The target was PSMG3.

Target sequence: MPEHSEPIQKCVVVNAIPTNLLCQEFEDKYLMIVTQHRKLGTLTLVTEDAALPHSDNVKTYTMQVVLGADNEVTQVIARQFAQTCKVKKPVLVASALKDSSREVVKLICAELDQLQHAESAVSS

Starting binder: PEEEEEQSFFEIVKLLFRLLSGKSIDKKEIEKLIKILVEILSPMYSPDEIEKFVKFLRRLRRKQ

The predicted pose of the binder on its target:
């Protein structure tokens, strides 16, 4: 019985800007799309690094821009979105924001977390 | 006018879904999907960006 995997999605208004959110789990990757103007924007692959023996509780991530501008701010934002992911897989994040302020990103992360949690609860 | 941009976005997402899920897609079909995707992306991204993305997509399939 395939237990996957239609995409979960919604549109929310964040700081007066319509924002589309889409999440889809695949066998070996997770796809996350966050867009404010129906463009793909920058795709970043976010992978949690292997734990180091002496690194205590520090989790580190590798961000690799695979399409679009190689911008440090965009990579940081992609990491923040990917950290809402509940599965341990590489996360391919597509982000196209008109407003990438800290407040907007925080609100989007909350919406992503809610979206991913609600889908788990509804899918029985 | 904006209808065309919306159509392109949905096509890109569909192609990504196929490429990301496609362990049962043969190599010739994968290359066809990549070619279609490149065509749609070409007005939006530079050739260097697209080439980098194509290498990434091909690498995804090699690890299978």
């Amino acid at each position: 019985m395939p237990e996957h995997s239609e995409p979960i999605q919604k549109c929310v208004v964040v700081n007066a800007i319509p924002t589309n959110l889409l999440c889809q789990e695949f066998e070996d990757k997770y796809l996350m799309i966050v867009t404010q103007h129906r463009k793909l924007g920058t795709l970043t692959l976010v992978t949690e690094d292997a734990a180091l023996p002496h690194s205590d509780n520090v989790k580190t991530y590798t961000m690799q821009v695979v399409l679009g501008a190689d911008n440090e701010v965009t990579q940081v934002i992609a990491r923040q979105f990917a950290q809402t992911c509940k599965v341990k897989k590489p996360v391919l994040v597509a982000s196209a924001l008109k407003d990438s302020s800290r407040e907007v990103v925080k609100l989007i992360c909350a919406e992503l977390d809610q979206l991913q949690h609600a889908e788990s609860a509804v899918s029985s | 006018p904006e209808e065309e941009e919306e159509q392109s976005f949905f096509e890109i997402v569909k192609l990504l879904f196929r490429l990301l899920s496609g362990k049962s897609i043969d190599k010739k079909e994968i290359e066809k999907l990549i070619k279609i995707l490149v065509e749609i992306l070409s007005p939006m991204y530079s050739p260097d960006e697209i080439e980098k993305f194509v290498k990434f997509l091909r690498r995804l399939r090699r690890k299978q």

All structures and outcomes were computed rather than measured, with each effect taken from a comparison of predicted interfaces.

## Mutant 1

The first mutant was E6W/L20M/Y45W/K52V. In the starting binder, E6 formed a salt bridge with target R38, and L20 lay against target F26, L31 and L92. Binder Y45 and K52 hydrogen-bonded to the target backbone at G41 and V65, respectively.

Computed against the start, the set was strongly negative for binding. No reliable pose emerged, so the contacts could not explain why. The start remained the working design.

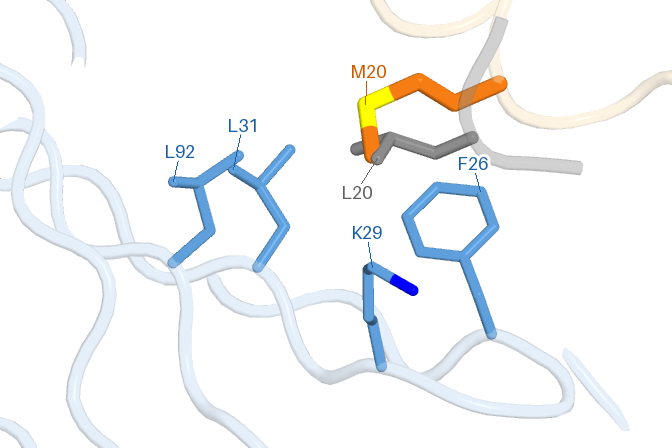
L20M overlaid on the earlier pose near target F26, L31 and L92, with the old side chain gray, the new one orange and target residues blue. Dashes in these pictures mark polar contacts in a single prediction; some don't hold up in repeat predictions, and the text doesn't count them.

## Mutant 2

E6R/L16Y/R59S changed the binder's partner for target R38, a leucine touching target L40, and an arginine with no steady contact.

Under this mutant, interaction was predicted to be heavily disfavored. Binder R6 sat near target R38, Y16 met target L92, and V13 and F17 lost contacts. Charge repulsion and the bulkier ring may have displaced helix 1.

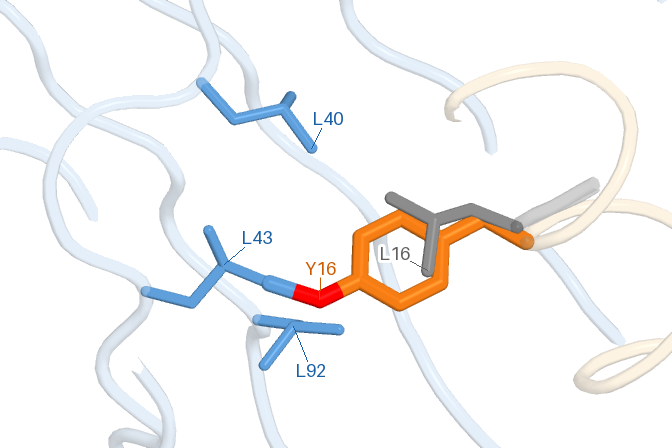
L16Y beside target L40, L43 and L92.

## Mutant 3

Next came E2K/K14R/F17Q/E49Q. Binder F17, in helix 1, touched target P7, L22, Q24, F26 and L31, and E49, in helix 3, touched target G68. The other two had no lasting contacts.

Predicted affinity went up, and this became the working design. Binder Q17 stayed against target F26 and hydrogen-bonded to target Q24, while Q49 bonded to the backbone of target G68. Glutamine's amide can both donate and accept hydrogen bonds, and these new bonds plausibly outweighed the lost packing, though neither swap was tested alone.

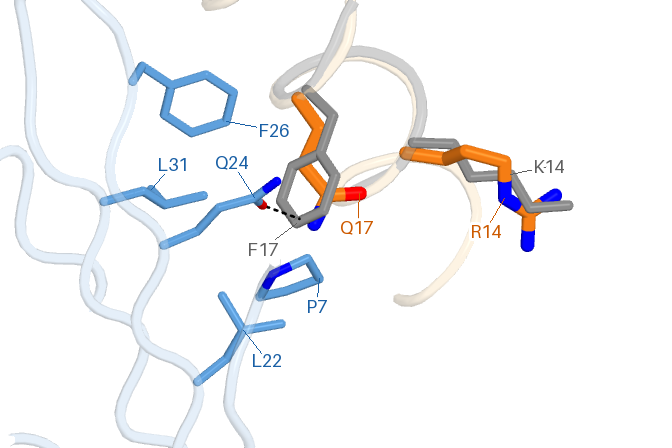
F17Q and K14R with target P7, L22, Q24, F26 and L31.

## Mutant 4

L20S/K52I/F56Q replaced the binder leucine against target F26, K29, L31 and L92, the lysine bonded to target V65, and the phenylalanine on target V66 and L92.

These swaps within the binding region strongly disfavored predicted binding. Binder S20 and I52 only grazed the target, and both Q56 and L16 were out of contact with target L92. Polar side chains probably covered this hydrophobic patch poorly, and isoleucine could not supply lysine's hydrogen bond.

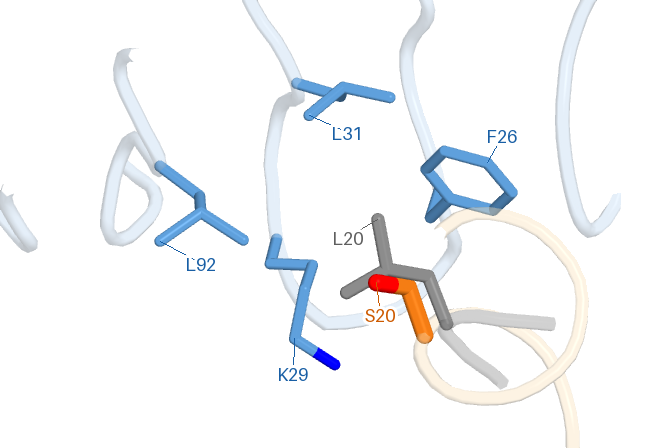
L20S among target F26, K29, L31 and L92.

## Mutant 5

L20R/K23F/F53L again changed binder L20, along with K23, which brushed target E27, and F53, which rested on target L43, V66 and L67.

The short version: much worse predicted binding. The binder could not be placed with confidence, but burying arginine's charge among hydrophobic residues would be costly, as might shrinking residue 53.

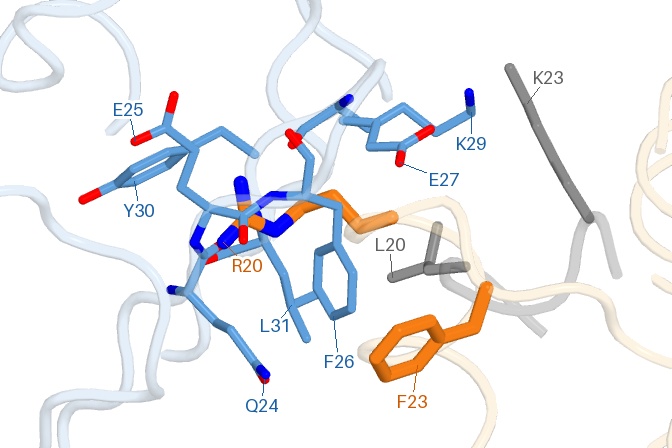
L20R and K23F overlaid on the earlier pose near target F26, E27, K29 and L31.

## Mutant 6

Y45W/Q49M/K52L exchanged binder side chains that hydrogen-bonded to the target backbone at G41, G68 and V65.

Compared with the working design, the computed result was sharply negative for binding, with no dependable pose. Methionine and leucine cannot replace those bonds, and tryptophan holds its donor in a different place from tyrosine, so target backbone groups may have gone unpaired.

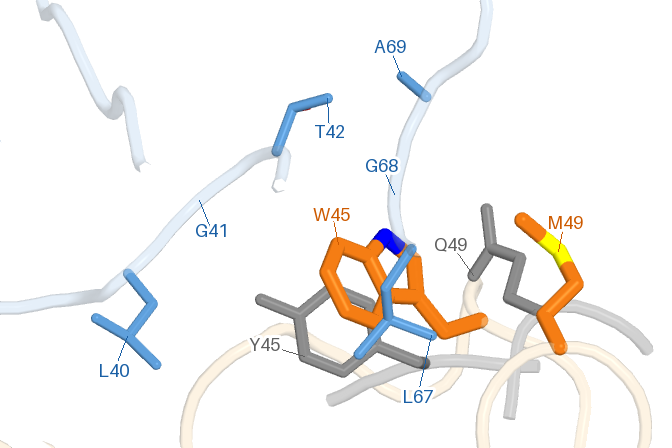
Y45W and Q49M near target G41, L67, G68 and A69.

## Mutant 7

In K2Y/I12P/L16F/Y45K, binder K2 had no steady partner, I12 touched target L40, L16 touched target L92, and Y45 engaged target G41, L67 and G68.

Interaction was expected to be strongly disfavored, and the pose was uncertain. Proline lacks the backbone NH that a helix needs and may have distorted helix 1, although the other swaps could also have contributed.

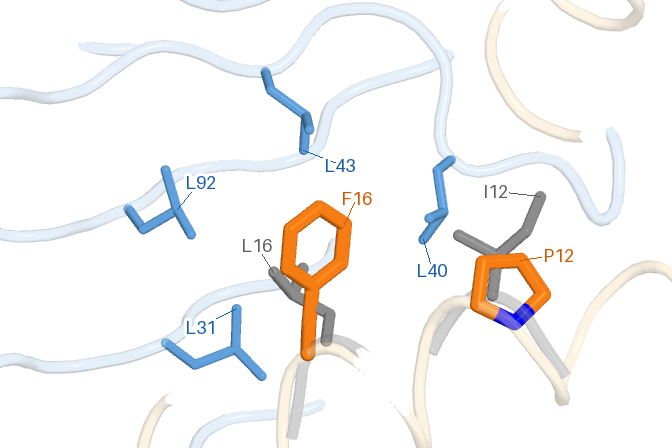
L16F and I12P with target L31, L40, L43 and L92.

## Mutant 8

I12S/G22P/F56W/R59E altered binder I12, on target L40, and F56, on target V66 and L92. Binder G22 and R59 made no regular contact.

Predicted affinity rose, and all four swaps entered the working design. Binder W56 kept the same partners, P22 reached target E27, and M44 gained target K39. Meanwhile, binder S12 only skimmed target L40, and L41 eased off target L67. Proline may have stiffened the loop after helix 1, but no swap could be credited alone.

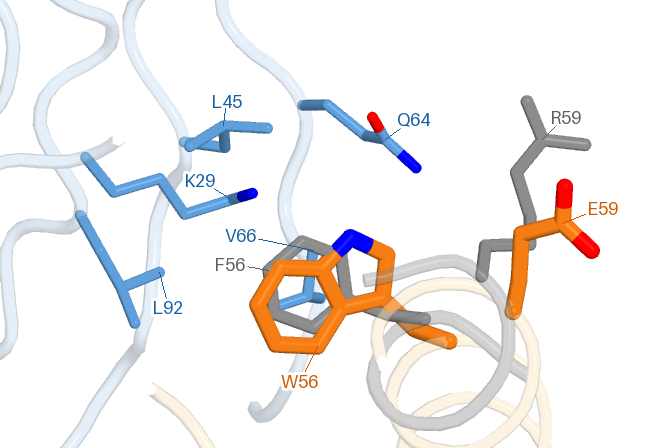
F56W and R59E near target K29, L45, V66 and L92.

## Mutant 9

E5Y/E6D/Y45Q/Q49V changed two binder glutamates near target R38, plus the residues hydrogen-bonded to target G41 and G68.

In the model, these swaps disfavored binding. Binder D6 kept the salt bridge, Y5 found target N20, and Q45 and V49 both touched target L67. However, the backbone hydrogen bonds from positions 45 and 49 disappeared, and added packing elsewhere apparently did not compensate.

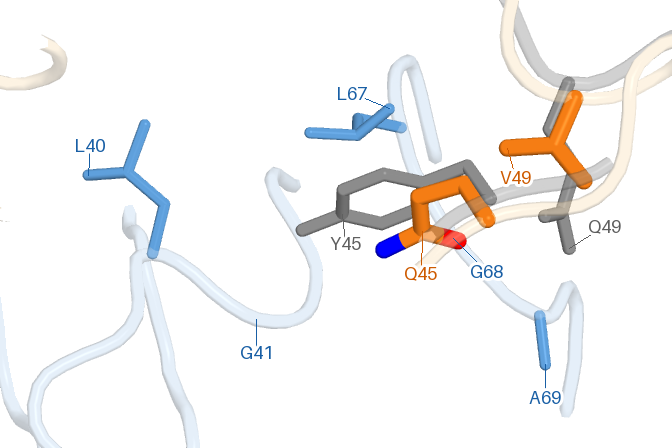
Y45Q and Q49V beside target G41, L67 and G68.

## Mutant 10

S21N/S24P/W56F/L60V involved binder S21, at the edge of target H4 and F26, and S24, which had no steady partner. Binder W56 lay on target V66 and L92, and L60 on target K29.

In short, the prediction was little or no change, so the working design stayed. Binder N21 hydrogen-bonded to target H4, F56 retained tryptophan's partners, and V60 drew back from target K29. Either aromatic ring seemed adequate at position 56.

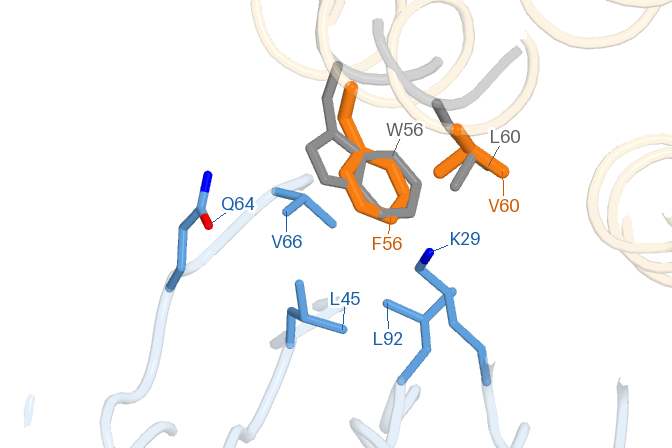
W56F and L60V with target K29, V66 and L92.

## Mutant 11

F10T/L16K/Q17R/K52G replaced binder F10, which grazed target R38, L16, which touched target L92, and Q17 and K52, which bonded to target Q24 and V65.

Computed against the working design, it was strongly negative for binding. No trustworthy pose showed why, though a charge at hydrophobic position 16 and a flexible glycine in helix 3 were both plausible costs.

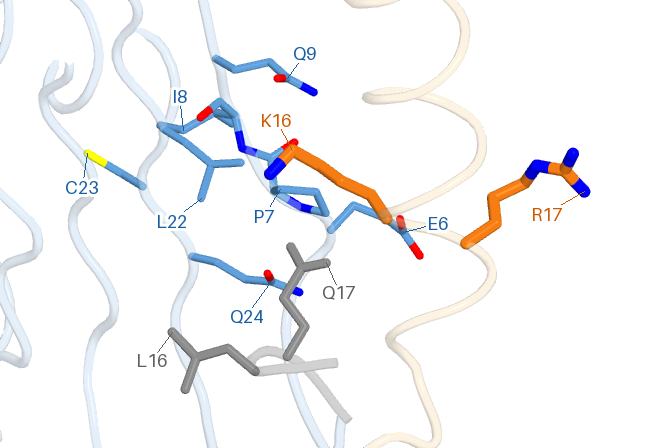
Q17R and L16K overlaid on the earlier pose near target P7, L22 and Q24.

## Mutant 12

With L15V/S21A/M44N, binder L15 had no persistent contact, S21 lightly touched target H4 and F26, and M44 leaned on target K39.

Interaction was predicted to be essentially unaffected, and the swaps were not kept. Binder A21 settled against target F26, while N44 scarcely reached target K39. These positions appeared to tolerate smaller side chains.

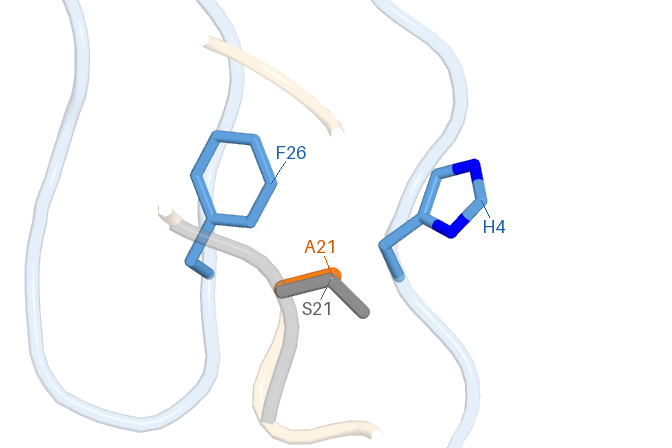
S21A beside target H4 and F26.

## Mutant 13

L15I/Q49E/W56F revisited binder L15, clear of the target, Q49, bonded to target G68, and W56, on target V66 and L92.

Predicted affinity stayed about the same, leaving the working design unchanged. Binder E49 hydrogen-bonded to the backbone of target A69 instead, and F56 again held the same partners. One backbone bond may have stood in for another.

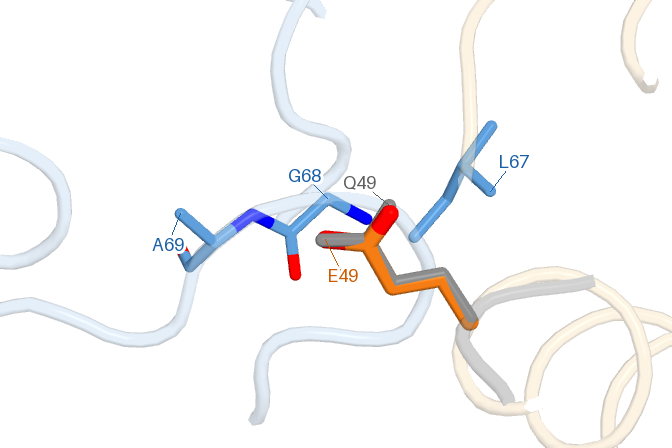
Q49E with target L67, G68 and A69.

## Mutant 14

E6Y/L16G/Q17L/K23R changed the binder residues that paired with target R38, rested on target L92, bonded to target Q24 and brushed target E3, respectively.

Together, these swaps greatly disfavored modelled binding, and no clear pose was found. Tyrosine cannot form the salt bridge, leucine cannot form the hydrogen bond, and glycine has no side chain to pack, so several losses probably added up.

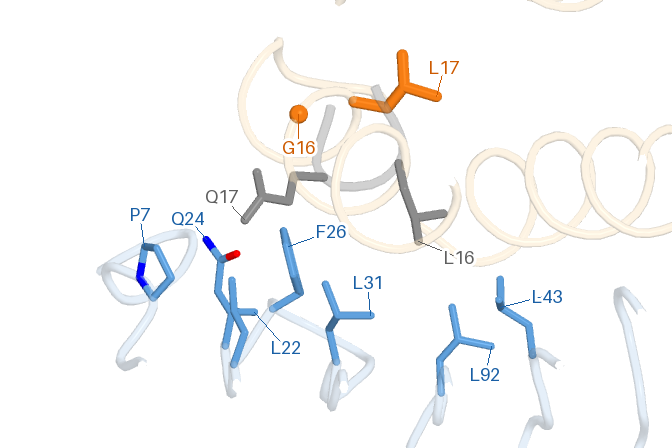
Q17L and L16G overlaid on the earlier pose near target Q24, F26, L31 and L92.

## Mutant 15

S12L/F53Y/L60F enlarged three binder residues: S12 near target L40, F53 on target L43, V66 and L67, and L60 on target K29.

The short version was a large expected loss of binding. Yet binder Y53 and F60 kept their partners and L12 packed against target L40. Binder P22 left target E27, but other contacts formed, so the contacts explained little. One possibility was that tyrosine's hydroxyl sat unpaired in a hydrophobic spot.

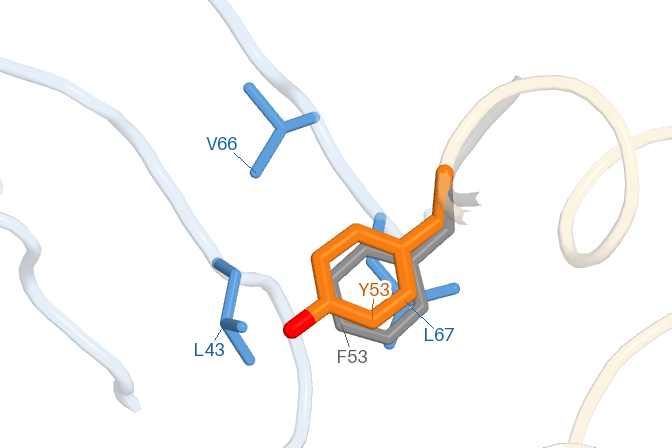
F53Y against target L43, V66 and L67.

## Mutant 16

L16H/L20F/K52R swapped both helix 1 leucines that touched target L92, along with the binder lysine bonded to target V65.

Relative to the working design, the computed effect was severely negative for binding. Binder H16 only skirted target L40 and L43, F20 lacked leucine's contact with target L31, and R52 lost the backbone bond. Preserving hydrophobicity or charge may not have been enough where shape also mattered.

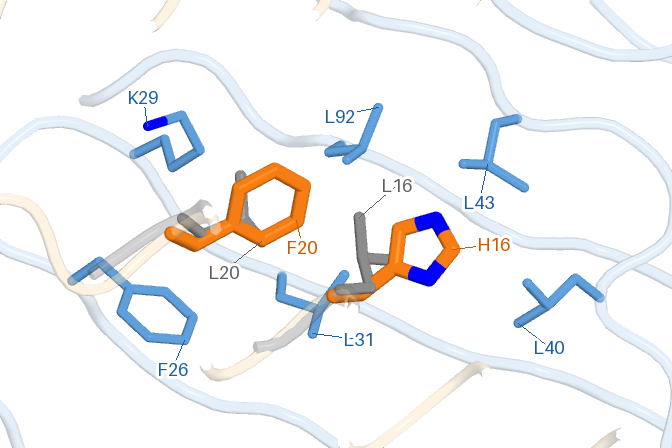
L20F and L16H among target F26, L31, L40, L43 and L92.

## Mutant 17

E5Y/L20Y/P22N/Q49R affected binder E5, just within reach of target R38, and L20, on target F26, L31 and L92. Binder P22 touched target E27, and Q49 bonded to target G68.

Under this mutant, predicted interaction was heavily disfavored. The pose was too uncertain to interpret, though the result fitted a preference for leucine at position 20.

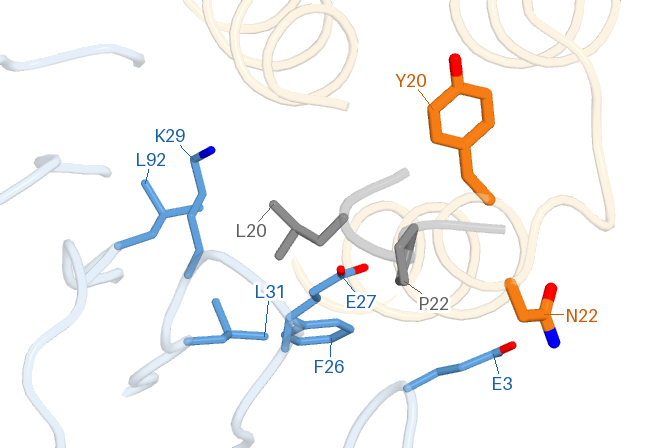
L20Y and P22N overlaid on the earlier pose near target F26, E27, L31 and L92.

## Mutant 18

In F9W/F10Y/L41F/F53W, binder F9 had covered target T35, R38 and K39, and F53 target L43, V66 and L67. Binder F10 and L41 made only glancing contacts.

Predicted affinity went down steeply. Binder W9 additionally reached target I33 and L40, and F41 pressed on target L40 and L67, but W53 lost target L43. The larger rings may have crowded the interface despite touching more of it.

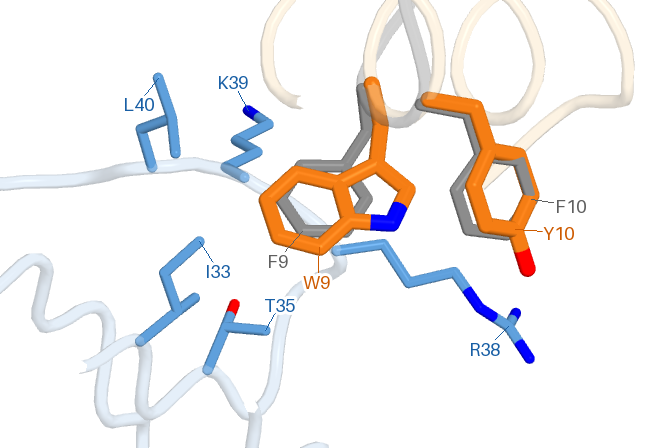
F9W and F10Y with target I33, T35, R38, K39 and L40.

## Mutant 19

P1S/M44N/L60V changed the binder's first residue, which had no steady contact, along with M44, on target K39, and L60, on target K29.

These swaps favored predicted binding and were carried forward. Binder S1 stayed free, N44 only brushed target K39, and V60 still met target K29. The contacts did not explain the gain, and M44N and L60V had each appeared in a neutral mutant, so the combination may have mattered.

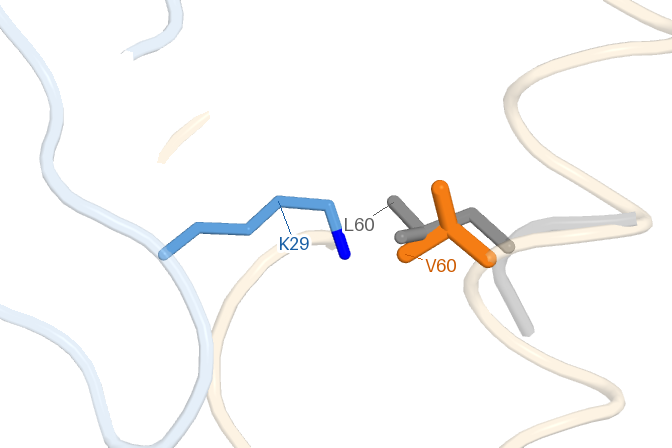
L60V beside target K29.

## What the predictions favor

Mutant 19 was the best design overall, with a confidently modelled interface and far better predicted binding than the start. It carried P1S/E2K/I12S/K14R/F17Q/G22P/M44N/E49Q/F56W/R59E/L60V.

Final binder: SKEEEEQSFFESVRLLQRLLSPKSIDKKEIEKLIKILVEILSPNYSPDQIEKFVKWLREVRRKQ

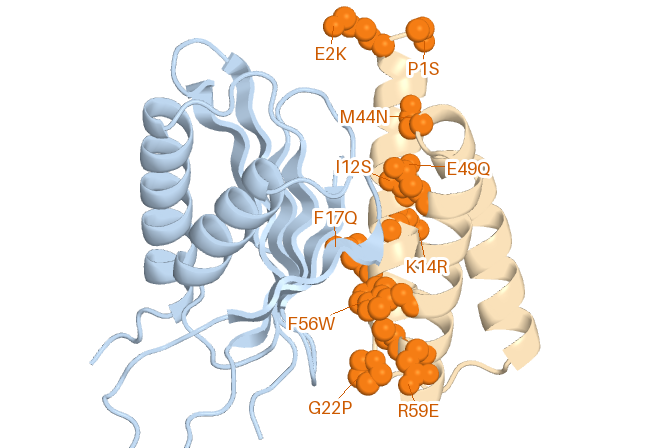
The final complex, with the target pale blue, the binder pale orange and side chains that differ from the start as orange spheres.

Because swaps always came in groups, the preferences at single positions are inferences. The predictions favor a closely fitted hydrophobic center: binder L16 on target L92, L20 on target F26, L31 and L92, and F53 on target L43, V66 and L67. Either phenylalanine or tryptophan suits binder position 56, over target V66 and L92. Binder F9, on target T35 and R38 to L40, and V13, on target I33, extend this surface.

Around that center, they favor side chains that hydrogen-bond to the target backbone: binder Y45 to target G41, K52 to target V65, and Q49 to target G68, with glutamate a possible alternative at 49. Binder Q17 pairs with target Q24, and an acidic residue at binder position 6 complements target R38.

They argue against polar or charged residues at binder positions 16 and 20, aromatic rings in place of those leucines, resizing F53, and trading the backbone hydrogen bonds for extra hydrophobic contact. Binder positions 15, 21 and 44 appear to leave more room for variation.